# A minibinder series against a group II intron maturase

The starting design is an 82-residue helical minibinder set against a mostly helical patch of a bacterial group II intron reverse transcriptase/maturase. All structures and binding outcomes here are computed predictions, not experimental measurements.

Target sequence: MQARRNCWRYDWVVDLDMKAFFDTIDHDLLMKAVEKHVPESWIRLYILRWLKAPVIQEDGSRLERDRGTPQGGVISPILANLFLHYAFDAWMARTFPHLPFERYADDVVCHCRTKEEAEALLTALNHRMSECRLELHPEKTKVVYCKDGRRKGDHPHTCFDFLGFSFRARTVQDKQGNLFTGFNPGVSRKALKRIHETLRRININRATWAYLRQLADWLNPMVRGWVTYYGKFYPQPLERELVKIDLRLGCWARNKYKRLRGHKRQSWAWVKKVRMAQPTLFAHWEFVYSKKVG

Starting binder: MSEVERRIEEAREIMRRLREAPALSAMIIEMLAAWFLQQLFQDVETGRDLKPMSEEERRRGRRLIREELRRVERERRRLARQ

Modelled complex:
Amino acid sequence: MQARRNCWRYDWVVDLDMKAFFDTIDHDLLMKAVEKHVPESWIRLYILRWLKAPVIQEDGSRLERDRGTPQGGVISPILANLFLHYAFDAWMARTFPHLPFERYADDVVCHCRTKEEAEALLTALNHRMSECRLELHPEKTKVVYCKDGRRKGDHPHTCFDFLGFSFRARTVQDKQGNLFTGFNPGVSRKALKRIHETLRRININRATWAYLRQLADWLNPMVRGWVTYYGKFYPQPLERELVKIDLRLGCWARNKYKRLRGHKRQSWAWVKKVRMAQPTLFAHWEFVYSKKVG
Amino acid sequence: MSEVERRIEEAREIMRRLREAPALSAMIIEMLAAWFLQQLFQDVETGRDLKPMSEEERRRGRRLIREELRRVERERRRLARQ
Repeated sequence: MQARRNCWRYDWVVDLDMKAFFDTIDHDLLMKAVEKHVPESWIRLYILRWLKAPVIQEDGSRLERDRGTPQGGVISPILANLFLHYAFDAWMARTFPHLPFERYADDVVCHCRTKEEAEALLTALNHRMSECRLELHPEKTKVVYCKDGRRKGDHPHTCFDFLGFSFRARTVQDKQGNLFTGFNPGVSRKALKRIHETLRRININRATWAYLRQLADWLNPMVRGWVTYYGKFYPQPLERELVKIDLRLGCWARNKYKRLRGHKRQSWAWVKKVRMAQPTLFAHWEFVYSKKVG
Repeated sequence: MSEVERRIEEAREIMRRLREAPALSAMIIEMLAAWFLQQLFQDVETGRDLKPMSEEERRRGRRLIREELRRVERERRRLARQ
């Protein structure tokens, strides 16, 4: 993850938030960017038709659009990235060639060595986005200090979210086992909320028709995906969320087995016994209960 | 070559260029190809934004577009199994 490395090399982050980006992309400016890559006039015509397509609202009325891209189209992310390539990427490379940044769609972070540099960049970005008929969100856009064990001082903002991670000071372990405070990514609160809501909607508690292995087969693909994506650098917040699956398994067991009904402590002991006998049955058990190395 | 044939070839060329760039999944590229062909089919049906065509030219154009859409859909199904 390049953003993690740059937060160690550069003490300051400008965390950009573009206000209603997909709803506010200017069509004339977008078509100028398209013209640079698409010489075929009929293809440009079809793109413009798609951009101008009216939205049919739930009440049946037609909403004509003069800005933004239609929701859910396959071409929308392509056009959005093309727009930001010229509005942001190319401009940044010309104007601040020594400042690294990471961009994924409308999520952007920029790295600066000093507070003054970060504030100058933010001022320039406000102007540039206005030239491109975009607006930075005034409250969500912020200058962040990458505070850690070596980088000390009181500053208004010392954490930020990027790509589902919360970047902040965290106690971490080096290869020799020493503890230190580093500026590192871990799963964000918003991503944890989405994981929690996904597990709630699945609602294994009521799946008494299933055997235990079937529950594992149902959950494990998603849990592996979450562990693979979020679990590398600071796994503890994800571990705390995923261990709650065991509470749901206890509830499922109480609903399925007559001898456990109404007996919470016995159901938790039962889940622990299954885990000790089959420690790899559920993907979260390996992640949460195994010893960490280095 | 007819205007419909030319537009099909130009769409193929755009898709080939997109496949060579390290940016988009093959599935997204095939979905984009299908979208362009569907727009072209509608224009052949209505005559919108095309040179005037005889009814025989329209029938041939519809056949060519349907053939290309079937190819694209086969490729999308192949990619979905990966």

On binder helix 1, Arg7, Glu10 and Ala11 gather around target Trp42, Arg7 hydrogen-bonds to target Tyr46, and Ile14 rests on target Ile43. Binder Leu24, in a loop, joins Ile28, Met31 and Leu32 of helix 2 in covering target Val74, Ile75 and Ile78. Further along helix 2, Trp35, Phe36, Gln39 and Asp43 surround target Tyr46. Binder Asp43 and Asp49 both form salt bridges with target Arg49.

Variant 1. I14A is predicted to stabilize the complex. The helix 1 isoleucine sits against target Ile43, whereas alanine only grazes Ile43 and Glu40, and binder Arg17 gains contact with target Pro39. The smaller side chain may let the helix settle more comfortably. This variant becomes the incumbent, the design on which further swaps are made.

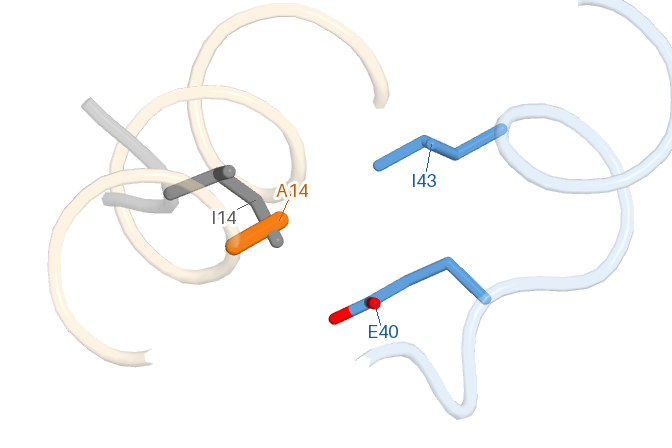
I14A beside target Glu40 and Ile43, with the old side chain in gray, the new one in orange and target residues in blue. Each close-up shows one of several predicted models, with close polar atoms joined by dashes; only those that persist from model to model count as bonds in the text.

Variant 2. With E57G, predicted affinity is about the same. Neither glutamate nor glycine keeps a steady contact with the target from this helix 3 position. The incumbent stays.

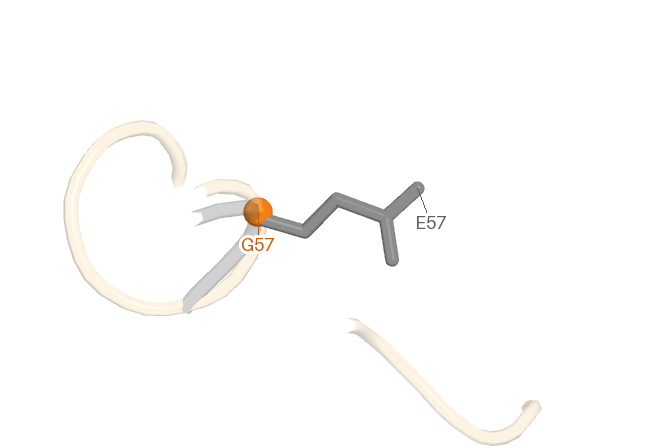
E57G, with the old binder overlaid on the new pose and no target residue near enough to draw.

Variant 3. R7E is expected to be a far weaker binder. Arg7 on helix 1 lies against target Trp42, but with glutamate the binder cannot be placed reliably, so its new contacts are unknown. Arginine's long, positively charged side chain suits an aromatic ring, and a shorter acid probably cannot replace it. The swap is dropped.

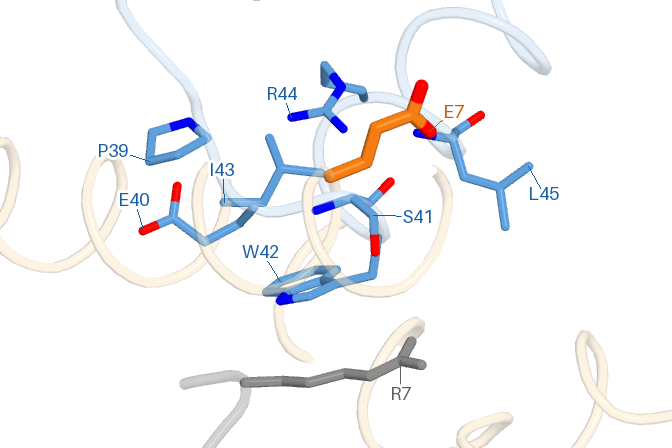
R7E superimposed on the incumbent's pose, beside target Trp42 and its neighbors from Pro39 to Leu45.

Variant 4. Q39D leaves predicted affinity essentially level. Like glutamine, the aspartate on helix 2 touches target Tyr46, and it adds a hydrogen bond to target Trp50. Binder Phe36 also reaches Trp50, while binder Trp35 loses Tyr46, so the changes may cancel. Gln39 is kept.

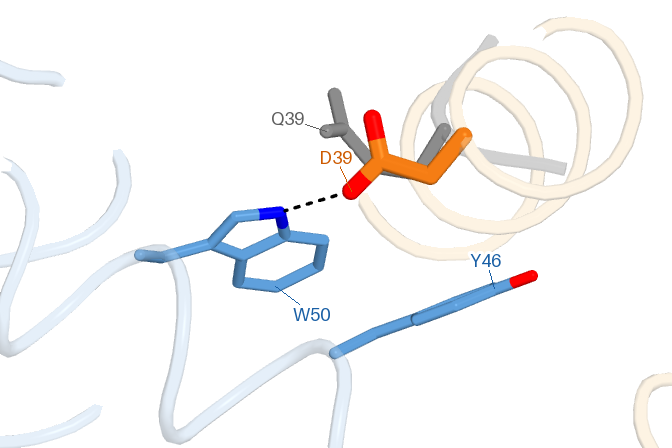
Q39D with target Tyr46 and Trp50.

Variant 5. D43Q is predicted neither to stabilize nor to destabilize the complex appreciably. Glutamine preserves this helix 2 position's packing and hydrogen bond with target Tyr46 but gives up the salt bridge to target Arg49, which also loses contact with binder Arg48. That salt bridge appears dispensable. The incumbent is unchanged.

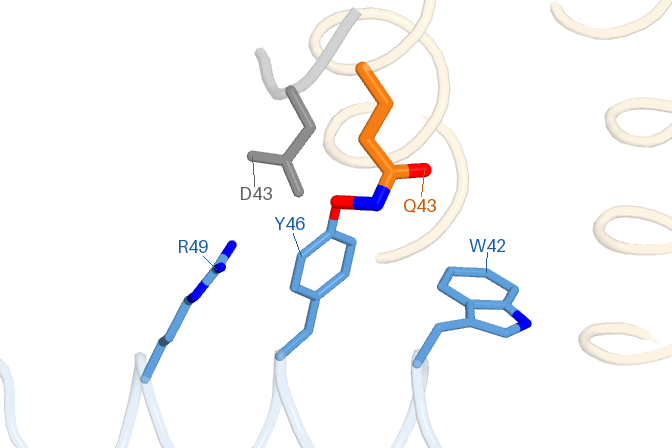
D43Q among target Trp42, Tyr46 and Arg49.

Variant 6. Predicted affinity falls steeply with R7D. Where the incumbent holds Arg7 against target Trp42, this variant yields no trustworthy pose. Two acids of different length fare alike, suggesting that the cost lies in losing arginine, in placing negative charge near that ring, or both. Arg7 stays.

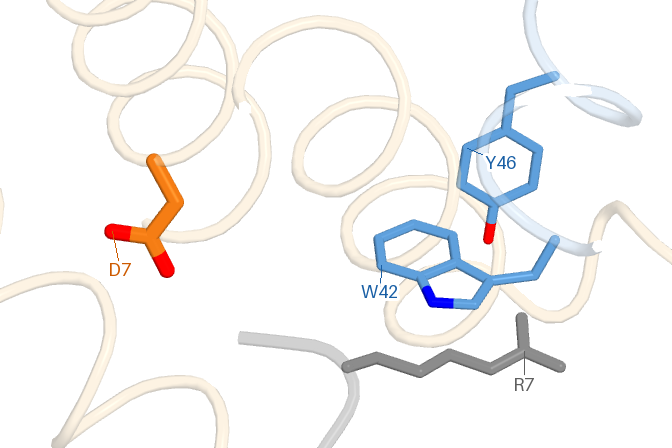
R7D superimposed on the incumbent's pose, with target Trp42 and Tyr46.

Variant 7. F36L is expected to be a stronger binder. Phenylalanine on helix 2 meets target Ile43, Tyr46 and Ile47, while leucine meets only Ile43. The reduced contact does not explain the gain, though a smaller hydrophobe may fit this spot with less strain. The incumbent now carries I14A and F36L.

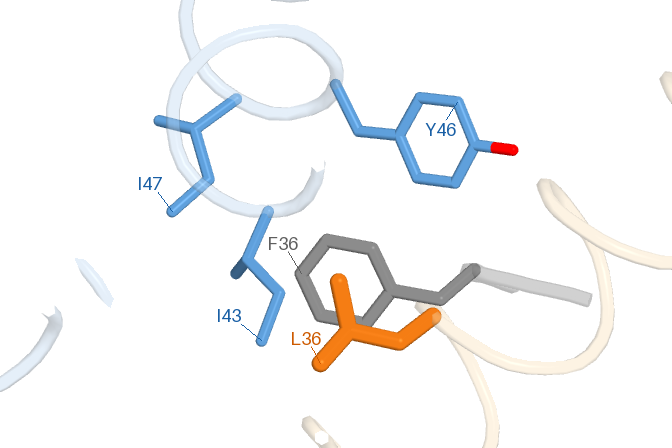
F36L facing target Ile43, Tyr46 and Ile47.

Variant 8. M31Q makes little difference to predicted affinity. Methionine on helix 2 leans on target Ile78, which glutamine only brushes. Tolerance of a polar residue suggests that this position lies at the rim of the hydrophobic patch. The swap is not carried forward.

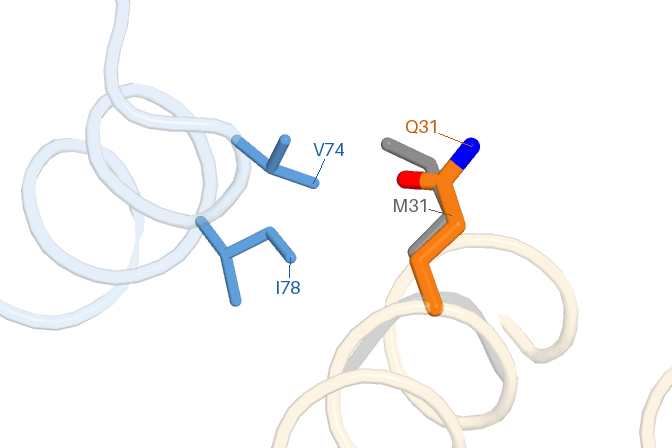
M31Q near target Val74 and Ile78.

Variant 9. R17E is expected to bind about as well as the incumbent. Arg17 on helix 1 hydrogen-bonds to the backbone of target His37, touches Pro39 and forms a salt bridge with Glu40. Glutamate only skims His37, and binder Met31 loses target Ile78. The contacts do not explain why these losses cost so little. Arg17 remains.

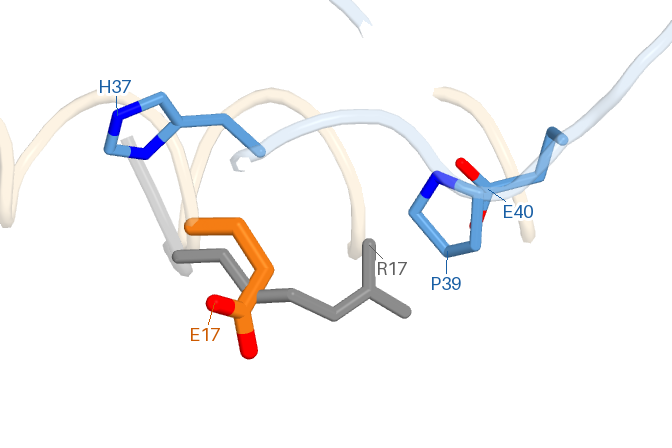
R17E alongside target His37, Pro39 and Glu40.

Variant 10. Predicted affinity holds steady with D49E. This binder loop residue trades its salt bridge to target Arg49 for contact with target Leu45, and binder Met31 again leaves target Ile78. Exposed salt bridges often contribute little because water competes for the charges, which may apply here. The incumbent stands.

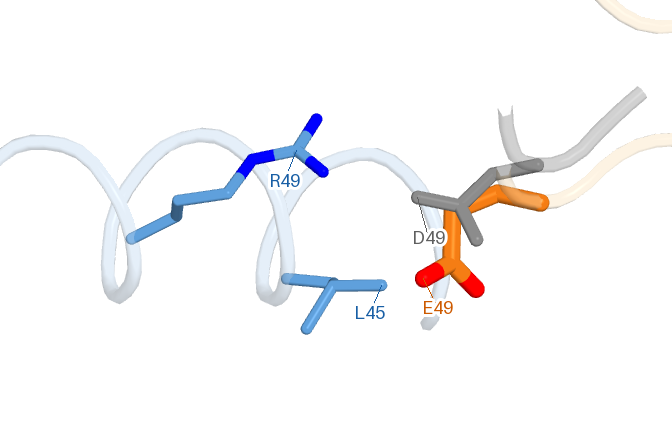
D49E with target Leu45 and Arg49.

Variant 11. L40F has no clear effect on the predicted stability of the complex. Leucine on helix 2 hardly reaches target Tyr46, whereas phenylalanine contacts both Trp42 and Tyr46, as binder Leu36 now does too. However, binder Arg7 loses its hydrogen bond to target Tyr46 and binder Met31 loses target Ile78, perhaps offsetting the added packing. Leu40 is retained.

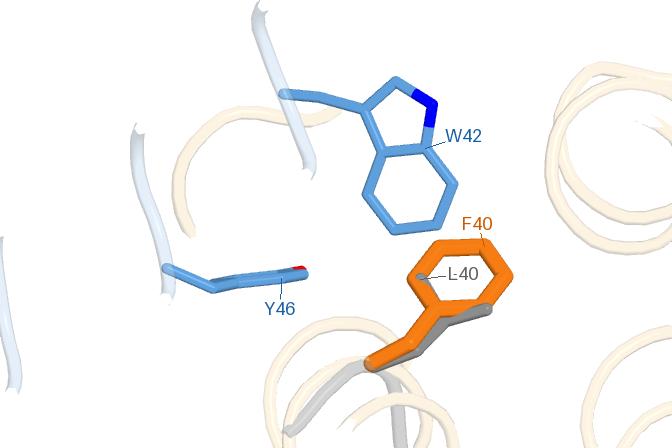
L40F beside target Trp42 and Tyr46.

Variant 12. For L18M, predicted affinity is roughly unchanged. Methionine extends this helix 1 position's reach from target His37 to include Val38. Binder Arg17 gains a backbone hydrogen bond with His37, while binder Met31 parts from target Ile78. Extra contact at this edge seems to bring no net benefit, and the swap is set aside.

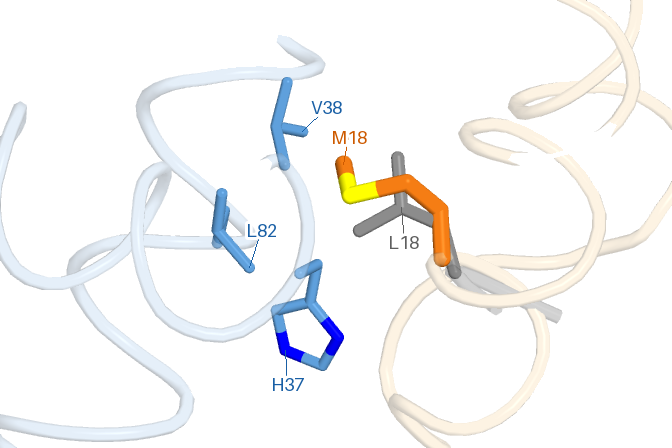
L18M near target His37, Val38 and Leu82.

Variant 13. L32Q is predicted to destabilize the complex severely. Both leucine and glutamine sit against target Ile75 and Ile78 from helix 2, so the likely penalty is burying a polar amide against side chains that offer no hydrogen bonds. Binder Leu24 gains target Ile78, but binder Met31 loses it and binder Trp35 loses target Ile47. The incumbent keeps Leu32.

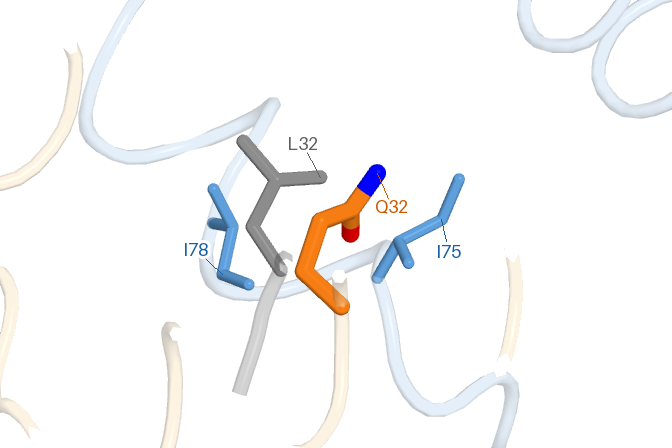
L32Q against target Ile75 and Ile78.

Variant 14. Predicted affinity rises with I28W. Tryptophan on helix 2 has the same partners as isoleucine, target Ile78 and Asn81, but its broad ring may cover them more fully. Binder Leu24 picks up target Ile78 as binder Met31 lets it go, and binder Leu36 gains target Tyr46. The swap joins the incumbent.

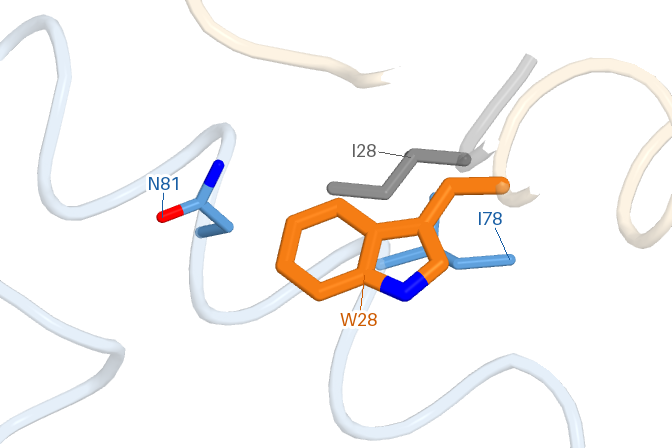
I28W with target Ile78 and Asn81.

The best design overall combines I14A, F36L and I28W. It is expected to be a far stronger binder than the start, and its interface is modelled with confidence.

Final binder: MSEVERRIEEAREAMRRLREAPALSAMWIEMLAAWLLQQLFQDVETGRDLKPMSEEERRRGRRLIREELRRVERERRRLARQ

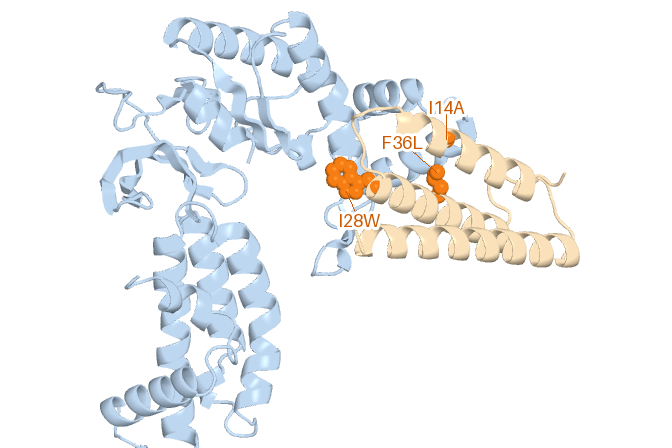
The whole final complex, with the target in pale blue, the binder in pale orange and side chains that differ from the start as orange spheres.

Against this target, the predictions favor a binder anchored in two places. One is the aromatic pair of target Trp42 and Tyr46, met by arginine at binder position 7. The other is the hydrophobic patch around target Ile75 and Ile78, met by a nonpolar leucine at binder position 32 and a large aromatic at 28. Binder Trp35 spans both regions in the final model, although no variant tests it. Near target Ile43, the predictions prefer smaller nonpolar side chains: alanine at binder position 14 and leucine at 36.

The swaps tried at binder positions 17, 18, 31, 39, 40, 43, 49 and 57 barely move predicted affinity, even when they add a hydrogen bond or remove a salt bridge. What the predictions argue against most strongly is an acid at binder position 7 or a polar residue such as glutamine at 32.